# Exploring a nanobody interface with an archaeal thioredoxin

Our target was an archaeal thioredoxin, a member of a family of small redox proteins. We approached it with a nanobody, numbered here sequentially along its chain.

Target sequence: MERLTGADFDGTKLSRDGTLAVTFSAKWCPYCRDFMAKFKTAELSVEKAMGDVTDEESALWDDFKLEVVPTLVLFRDGEAVWRRDGARHVGLNGADIDALRAAL

Starting nanobody: QVQLQESGGGLVQAGGSLRLSCAASGRTDIIERMGWFRQAPGTEREFVAAILWSSGSAYYADSVKGRFTISIDKAKNTVYLQMNSLKPEDTAVYYCAAQDRRLPSMRLHYWGQGTQVTVSS

Co-folded model of the target and the binder:
């Protein structure tokens, strides 16, 4: 699974064409670790990537107004077109992947 | 609201050990998570370890797993980082940080000023 950082974005614009499902995730977040395990194995018709926000100073925190991770975002031709924020103390789960699938 | 003070840094030879301490003061009743980060000159700050205040569950970066141990003494409001089998690559300023459970963001809200660890070959 590809790892993206702030260098891959200009504000909220992803520097690539096509459709990409990105989970913003931090290594210090236990809910991220649990969700990433599900996300990596999920069968999706689109490419998947990890937006790495382990660095507290990453511009991605402010640019995407991230308050809770994991946060799942669907990009089409570099534009964020769908988003699901994790809930505090819960994160994301399989139902959120199902919701992503429905948005494809 | 929370003040964090790191201590225990210094100069050590490769293969050696150090124990860092992070004493929390002020509104310590609001701490949800504490962690250690490090930054070498010319690099991005990187995650080292974190511990959940209530459960004591610990998480480590791959680069330090098996060598570093994070622990907590709730009675002293202090978090420790035991660093064993130190390598020159571990040379950095080490920062302690804490998450406020009351705030909506999961970002670390309070940071210490850092303590220098230098590992000579």
């Amino acid at each position: 699974m590809e790892r993206l950082t702030g260098a891959d974005f200009d504000g909220t614009k992803l520097s690539r064409d096509g459709t990409l499902a990105v989970t913003f995730s931090a290594k210090w977040c236990p809910y991220c670790r649990d969700f990433m395990a599900k996300f990596k194995t999920a069968e999706l018709s689109v490419e998947k990537a990890m937006g790495d926000v382990t660095d507290e100073e990453s511009a991605l925190w402010d640019d995407f107004k991230l308050e809770v991770v994991p946060t799942l975002v669907l990009f089409r031709d570099g534009e964020a077109v769908w988003r699901r924020d994790g809930a505090r103390h819960v994160g994301l789960n399989g139902a959120d992947i199902d919701a992503l699938r429905a948005a494809l | 609201q929370v003040q964090l003070q790191e201590s225990g840094g210094g100069l050590v030879q490769a293969g050696g050990s150090l124990r860092l301490s992070c004493a929390a003061s002020g509104r310590t009743d609001i701490i949800e998570r504490m962690g250690w980060f490090r930054q070498a000159p010319g690099t991005e700050r990187e995650f080292v370890a974190a511990i959940l205040w209530s459960s004591g569950s610990a998480y480590y970066a791959d680069s330090v797993k098996g060598r570093f141990t994070i622990s907590i003494d709730k009675a002293k409001n202090t978090v420790y980082l035991q660093m064993n089998s130190l390598k020159p690559e571990d040379t950095a300023v080490y920062y302690c940080a804490a998450q406020d459970r009351r705030l909506p963001s999961m970002r670390l809200h309070y940071w210490g000023q850092g303590t220098q660890v230098t590992v000579s070959s």

The target site combined a largely nonpolar patch (W28, C29, P30, Y31, V68, V69) with acidic residues (E56, E57, D62, E67), and with K27, R33, R88 and H89. Nothing was measured experimentally: all structures and binding effects were computational predictions.

Each round mutated the working design, the best nanobody so far. Mutated positions always belong to the nanobody.

## Round 1: Positions 107 and 108

We began in CDR3, with R to L at position 107 and L to I at position 108. R107 had formed a salt bridge with target D62, rested against W61 and E56, and hydrogen-bonded to E56's backbone. L108's backbone had also bonded to E56.

The pair was predicted to be harmful, and no reliable binding mode emerged. Leucine cannot form a salt bridge, which may have contributed. We kept the starting design.

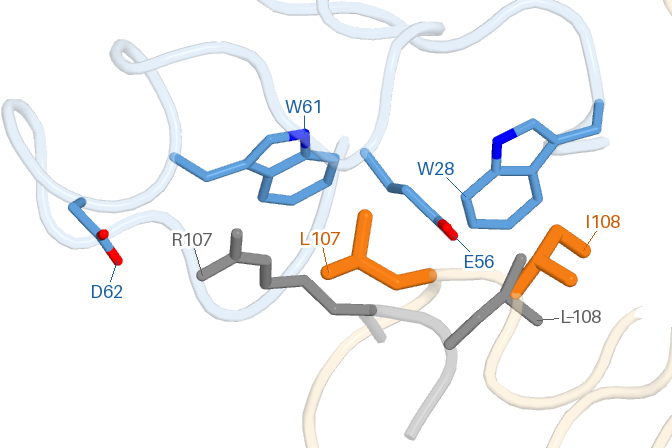
R to L at 107 and L to I at 108 near target W28, E56, W61 and D62, with old side chains gray, new ones orange and target residues blue. Only one of the repeated predictions is pictured each time, with dashes for its possible hydrogen bonds; the discussion ignores those that don't recur across predictions.

## Round 2: Positions 59 and 105

Next came Y to R at position 59 and S to D at position 105. Y59, in CDR2, had leaned on target P30 and R33, while S105 had grazed L66, E67 and R88.

Predicted affinity was lower, and we dropped both. The complex was too uncertain to inspect, but each mutation risked repulsion, from target R33 and E67 respectively.

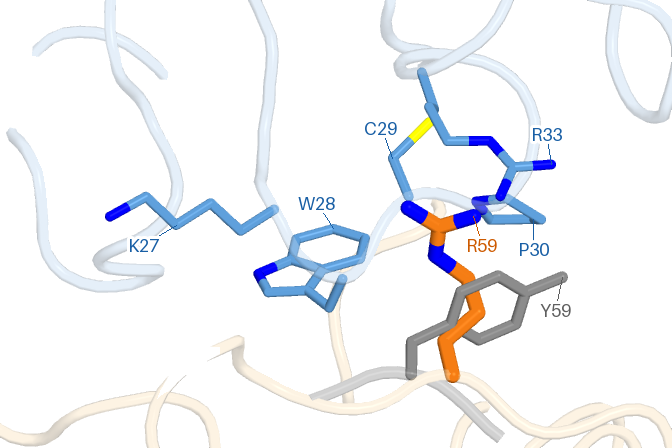
Y to R at 59 near target W28, P30 and R33.

## Round 3: Positions 50, 103 and 108

We tried A to G at position 50, L to W at position 103 and L to V at position 108. A50 had brushed target W28; the backbones of L103 and L108 had bonded to target R88 and E56, respectively.

The set was predicted to impair binding and was discarded. Without a dependable model, the cause remained open.

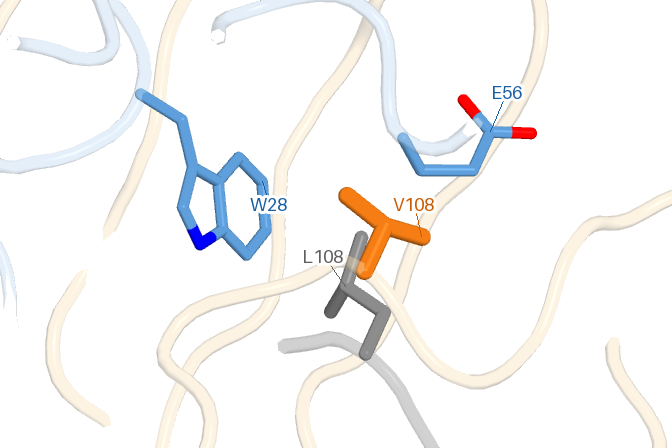
L to V at 108 near target W28 and E56.

## Round 4: Positions 33 and 105

Here we combined R to K at position 33 with S to T at position 105. The nanobody's R33, in CDR1, had lain against target W28, and S105 had skimmed the loop around target E67.

Though conservative, these mutations were predicted to be damaging, and we retained neither. The uncertain docking offered no explanation.

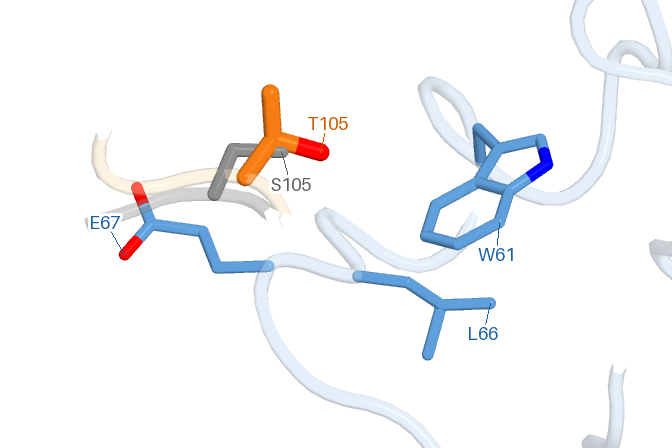
S to T at 105 near target W61, L66 and E67.

## Round 5: Positions 105 and 107

We made S to L at position 105, at the fringe of target E67, and R to K at position 107, which had paired with target D62.

This was predicted to diminish binding, so the starting design stayed. No convincing complex emerged. Lysine preserved the charge, but may have lacked arginine's reach and hydrogen-bonding range.

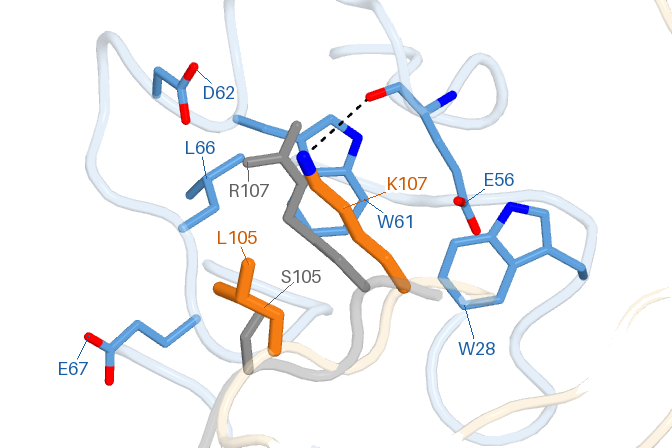
R to K at 107 and S to L at 105 near target E56, W61, D62 and E67.

## Round 6: Positions 33 and 58

R to K at position 33 returned, now with A to T at position 58. The arginine had contacted target W28; A58 had no consistent contact.

Predicted affinity fell, the nanobody's placement was uncertain, and we dropped the pair. Suspicion rested on the lysine shared with round 4, although it was never tested alone.

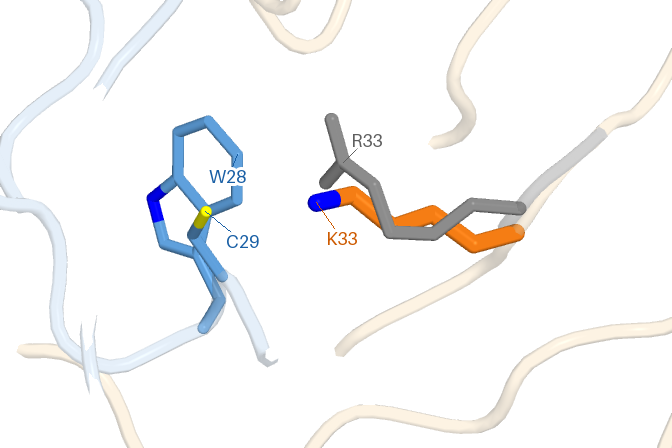
R to K at 33 near target W28 and C29.

## Round 7: Positions 30, 105 and 107

We introduced I to S at position 30, S to T at position 105 and R to T at position 107. I30 had no steady partner, S105 was peripheral, and R107 had engaged target E56, W61 and D62.

The trio was predicted to be harmful and was set aside. No trustworthy structure resulted, but threonine probably could not replace arginine's long, charged side chain.

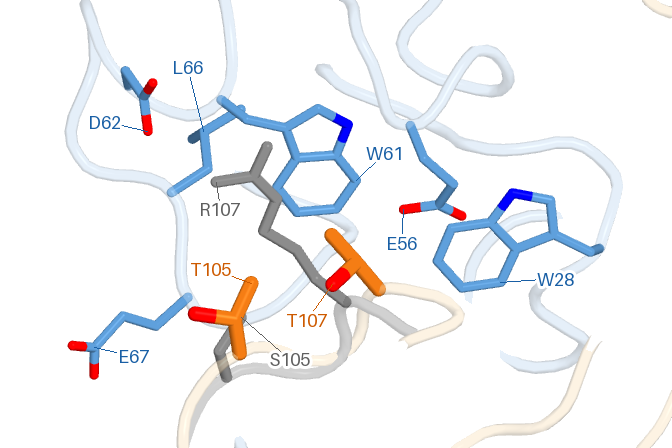
R to T at 107 and S to T at 105 near target E56, W61, D62 and E67.

## Round 8: Positions 103 and 107

We then tried L to G at position 103 and R to G at position 107. L103's backbone had bonded to target R88, and R107 had bridged to target D62.

Binding was predicted to be impaired, with no reliable arrangement, and we kept neither. Glycines plausibly loosened CDR3, besides removing the salt bridge.

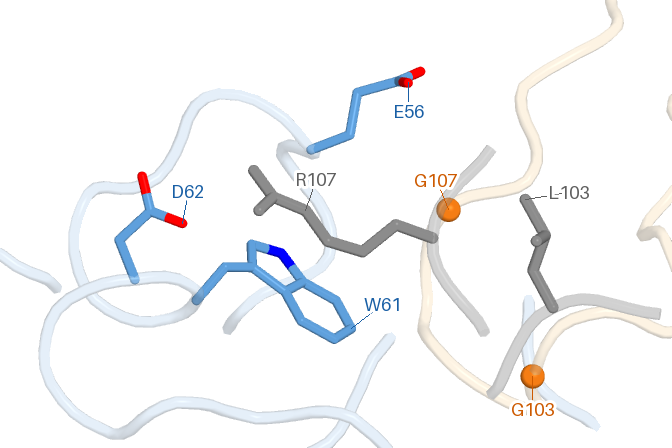
R to G at 107 and L to G at 103 near target E56, W61 and D62.

## Round 9: Positions 33 and 101

The mutations were R to L at position 33 and R to K at position 101. These arginines had rested on target W28 and grazed target R88, respectively.

The pair was predicted to boost binding greatly and became the working design. L33 settled against target P30, K101 lightly touched R88 and H89, and the backbone of nanobody D100 gained a hydrogen bond to R88. An uncharged, greasy side chain probably suited the proline surface better than arginine or lysine, though two things had changed at once.

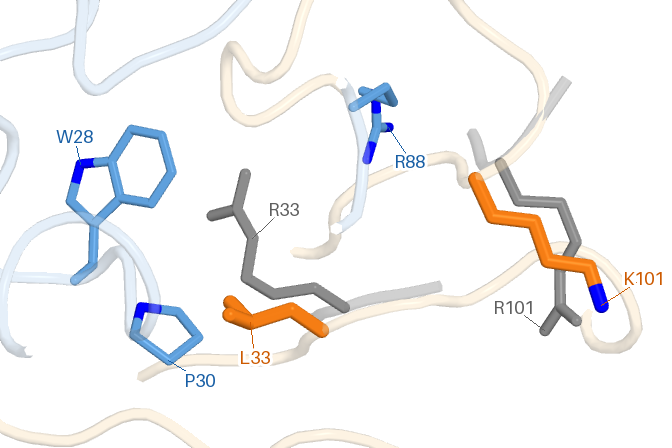
R to L at 33 and R to K at 101 near target W28, P30 and R88.

## Round 10: Positions 101 and 103

We tested K to Y at position 101 and L to I at position 103. K101 had skimmed target R88 and H89, and L103's backbone had bonded to R88.

These were predicted to be harmless but brought no gain, so we did not adopt them. Both sets of contacts persisted, suggesting little dependence on these side chains.

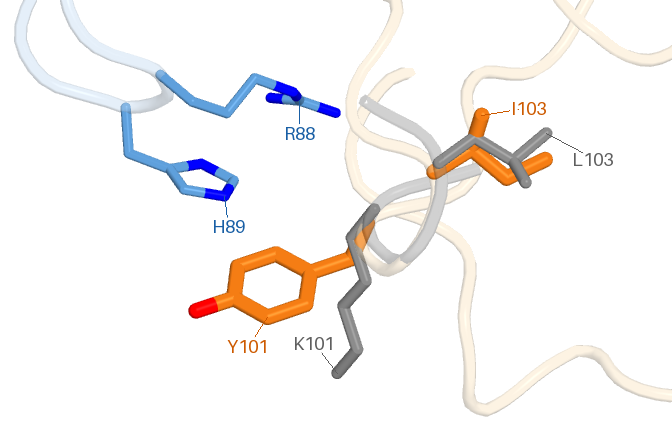
K to Y at 101 and L to I at 103 near target R88 and H89.

## Round 11: Positions 32 and 99

Next were E to K at position 32 and Q to L at position 99. E32 had formed a salt bridge with target R88 and a hydrogen bond with H89. Q99 had brushed target W28 and R88.

Predicted affinity was far lower, and we rejected the pair. No credible complex remained; a positive charge facing target R88 was the likeliest cause.

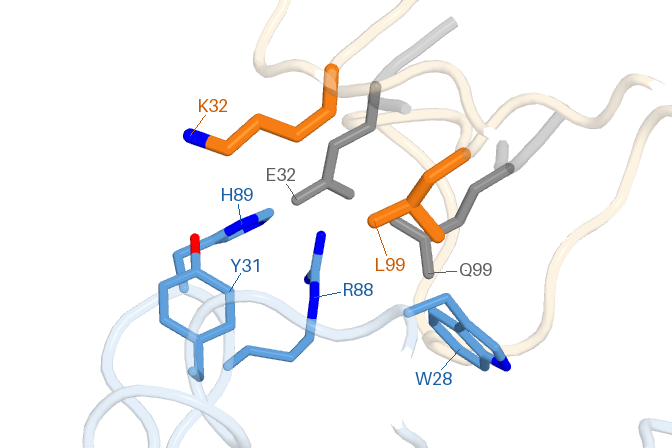
E to K at 32 and Q to L at 99 near target W28, Y31, R88 and H89.

## Round 12: Positions 52, 101 and 108

We combined L to Y at position 52, K to P at position 101 and L to W at position 108. L52 had lain against target P30, L108 against target W28, and K101 near R88 and H89.

The set was predicted to be tolerated, without benefit, and the working design stayed. Y52 added a hydrogen bond to target W28's backbone, P101's backbone bonded to H89, and W108 spanned W28 and E56. However, nanobody E32 lost its links to R88 and H89, and F37 left W28. Gains and losses may have cancelled.

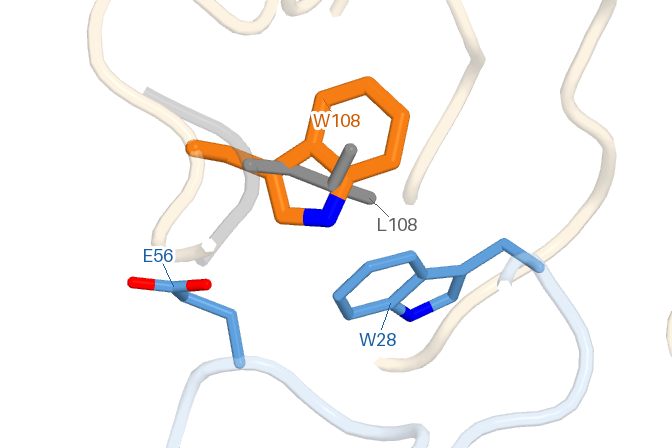
L to W at 108 near target W28 and E56.

## Round 13: Positions 101 and 105

We made K to R at position 101 and S to T at position 105. Both old residues had only grazed the target, K101 at R88 and H89, S105 at E67 and R88.

Predicted affinity was about unchanged, and neither was carried forward. R101's backbone bonded to target H89, and T105 nestled against E67. Since restoring arginine appeared to cost little, L33 probably explained the gain in round 9.

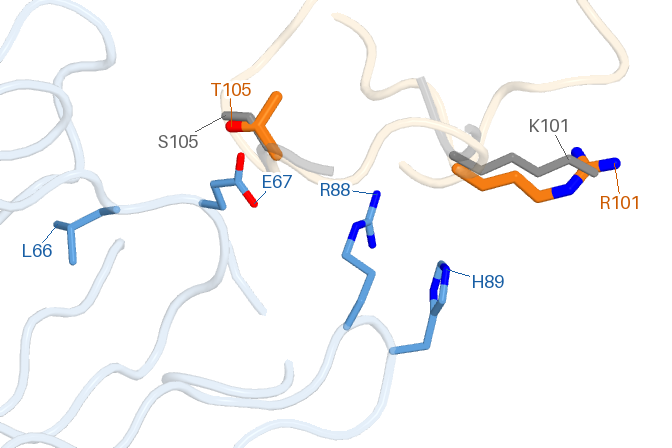
S to T at 105 and K to R at 101 near target E67, R88 and H89.

## Round 14: Positions 105 and 108

S to T at position 105 now accompanied L to A at position 108. S105 had skimmed target E67 and R88, and L108 had rested on target W28.

This was predicted to be severely damaging, and we discarded it. A108 still touched W28, but nanobody M106 lost target C29, and R107 lost its bond to E56's backbone. With threonine tolerated in round 13, the small alanine was the likelier culprit, perhaps leaving CDR3 poorly supported.

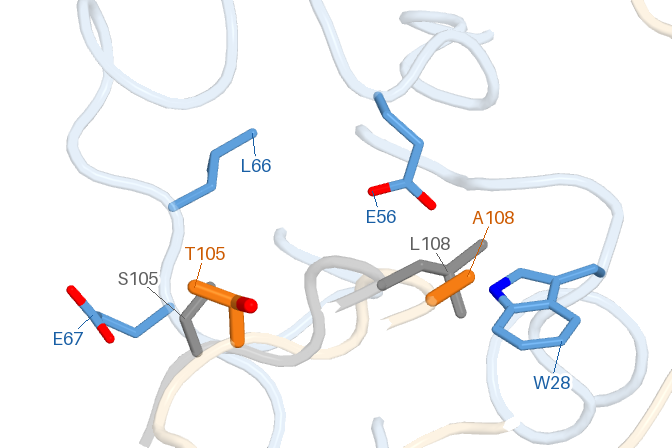
L to A at 108 and S to T at 105 near target W28, E56 and E67.

## Round 15: Positions 99, 103 and 105

We tried Q to L at position 99, L to R at position 103 and S to T at position 105. Q99 had grazed target W28 and R88, L103's backbone had bonded to R88, and S105 had brushed E67.

Together they were predicted to be helpful, and all three entered the working design. L99 and R103 kept the old contacts, while T105 pressed against target E67. Nanobody M106 gained target W28 and Y31, and E32 switched its hydrogen bond from H89 to Y31. CDR3 may have seated better, though no single mutation could be credited. Accepting L99 here also strengthened the case against K32 in round 11.

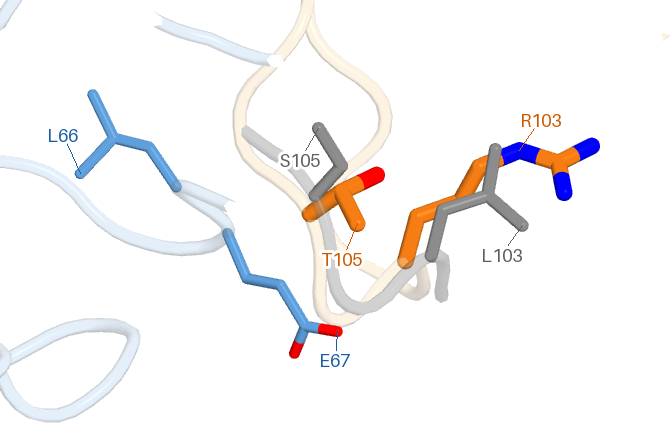
S to T at 105 and L to R at 103 near target L66 and E67.

## Round 16: Positions 52 and 109

Next came L to I at position 52 and H to Q at position 109. L52 had contacted target P30; H109 had no steady partner.

The pair was predicted to improve binding, and we kept both. I52 stayed on P30, and Q109 remained uninvolved. Nanobody R107 gained contact with target E56, while W111 lost a hydrogen bond to it. These shifts did not clearly explain the gain.

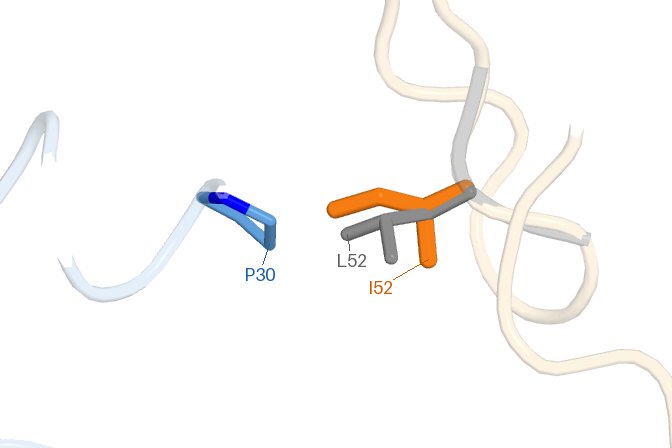
L to I at 52 near target P30.

## Round 17: Positions 106 and 107

We introduced M to F at position 106 and R to D at position 107. M106 had sat among target W28, C29, Y31, V68, V69 and R88, its backbone bonded to E67's. R107 had engaged target E56, W61 and D62.

The mutations were predicted to diminish binding sharply and were dropped. With no dependable structure, we could only infer that aspartate repelled the acidic patch, or that rigid phenylalanine fitted methionine's pocket poorly.

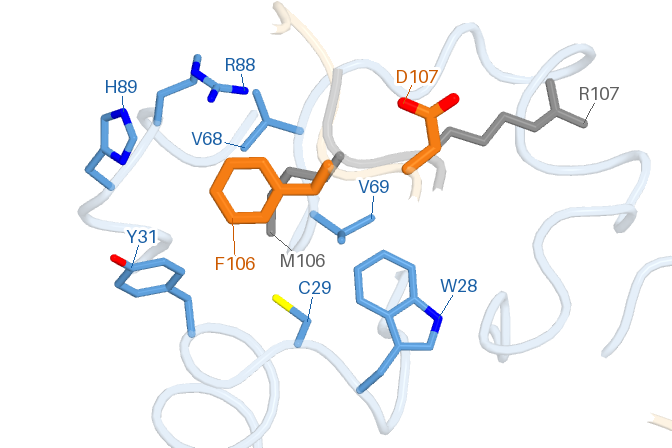
M to F at 106 and R to D at 107 near target W28, Y31, V68, V69 and R88.

## Round 18: Positions 59 and 107

We paired Y to E at position 59 with R to K at position 107. Y59 had leaned on target P30 and R33; R107 had bonded to target D62 and E56's backbone.

Predicted affinity was much lower, so the working design stood. E59 formed a salt bridge with target R33 but lost P30. K107 kept the D62 bridge but lost the backbone bond. Matching charges apparently could not replace the ring's packing and arginine's hydrogen bonding, although their shares were unclear.

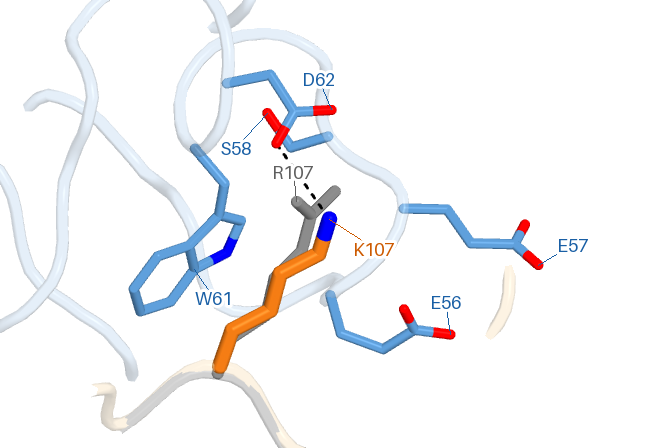
R to K at 107 near target E56, W61 and D62.

## Round 19: Positions 104, 106 and 108

We made P to V at position 104, M to S at position 106 and L to F at position 108. P104 had grazed target E67, V68 and R88, M106 had filled the nonpolar pocket, and L108 had rested on target W28.

The set was predicted to be very harmful, and we rejected it. V104's backbone bonded to target R88, and F108 touched W28 and E56. S106 bonded to the backbones of E67 and V69, but of methionine's packing partners it retained only W28. Emptying that pocket probably outweighed the new bonds.

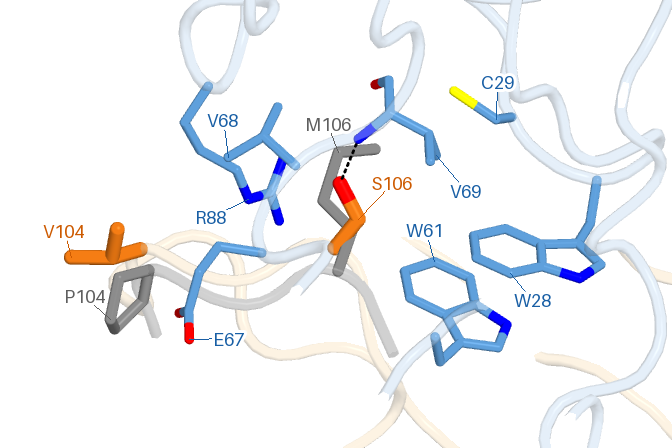
M to S at 106 and P to V at 104 near target W28, C29, V68, V69 and R88.

## The resulting design

The best design came from round 16, carrying L33, I52, L99, K101, R103, T105 and Q109. Its interface was confidently modelled, and its predicted affinity was far higher than the start's.

Final nanobody: QVQLQESGGGLVQAGGSLRLSCAASGRTDIIELMGWFRQAPGTEREFVAAIIWSSGSAYYADSVKGRFTISIDKAKNTVYLQMNSLKPEDTAVYYCAALDKRRPTMRLQYWGQGTQVTVSS

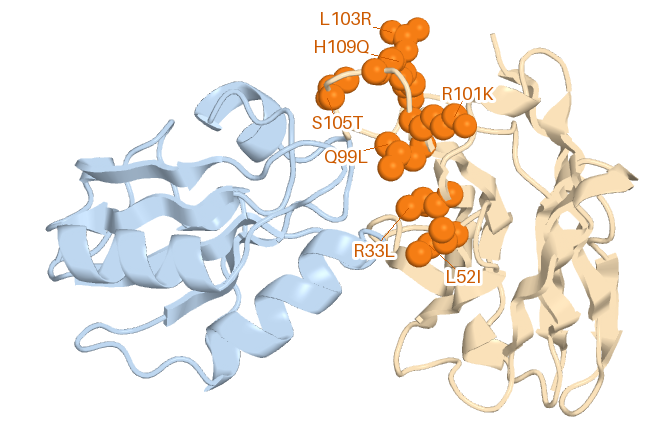
The whole final complex, with the target pale blue, the nanobody pale orange and side chains that differ from the start as orange spheres.

## What this target wanted

The predictions favored nonpolar coverage of target W28 and P30. Nanobody F37, F47, A50 and L108 surrounded W28, while L33, I52 and Y59 covered P30. Flexible, hydrophobic M106 filled the neighboring pocket.

They also favored arginine at nanobody position 107, combining a salt bridge to target D62, packing on W61 and a bond to E56's backbone. Every variant replacing it fared worse, though each carried other mutations. Nanobody E32 complemented target R88, but round 12 suggested that its bridge could be traded for other contacts. Positions 101 and 103 bonded through their backbones and accepted several side chains.

Within the limits of these combined mutations, the predictions argued against positive charge at nanobody positions 32 and 33, charged replacements for Y59, alanine at 108, and giving up M106 or R107.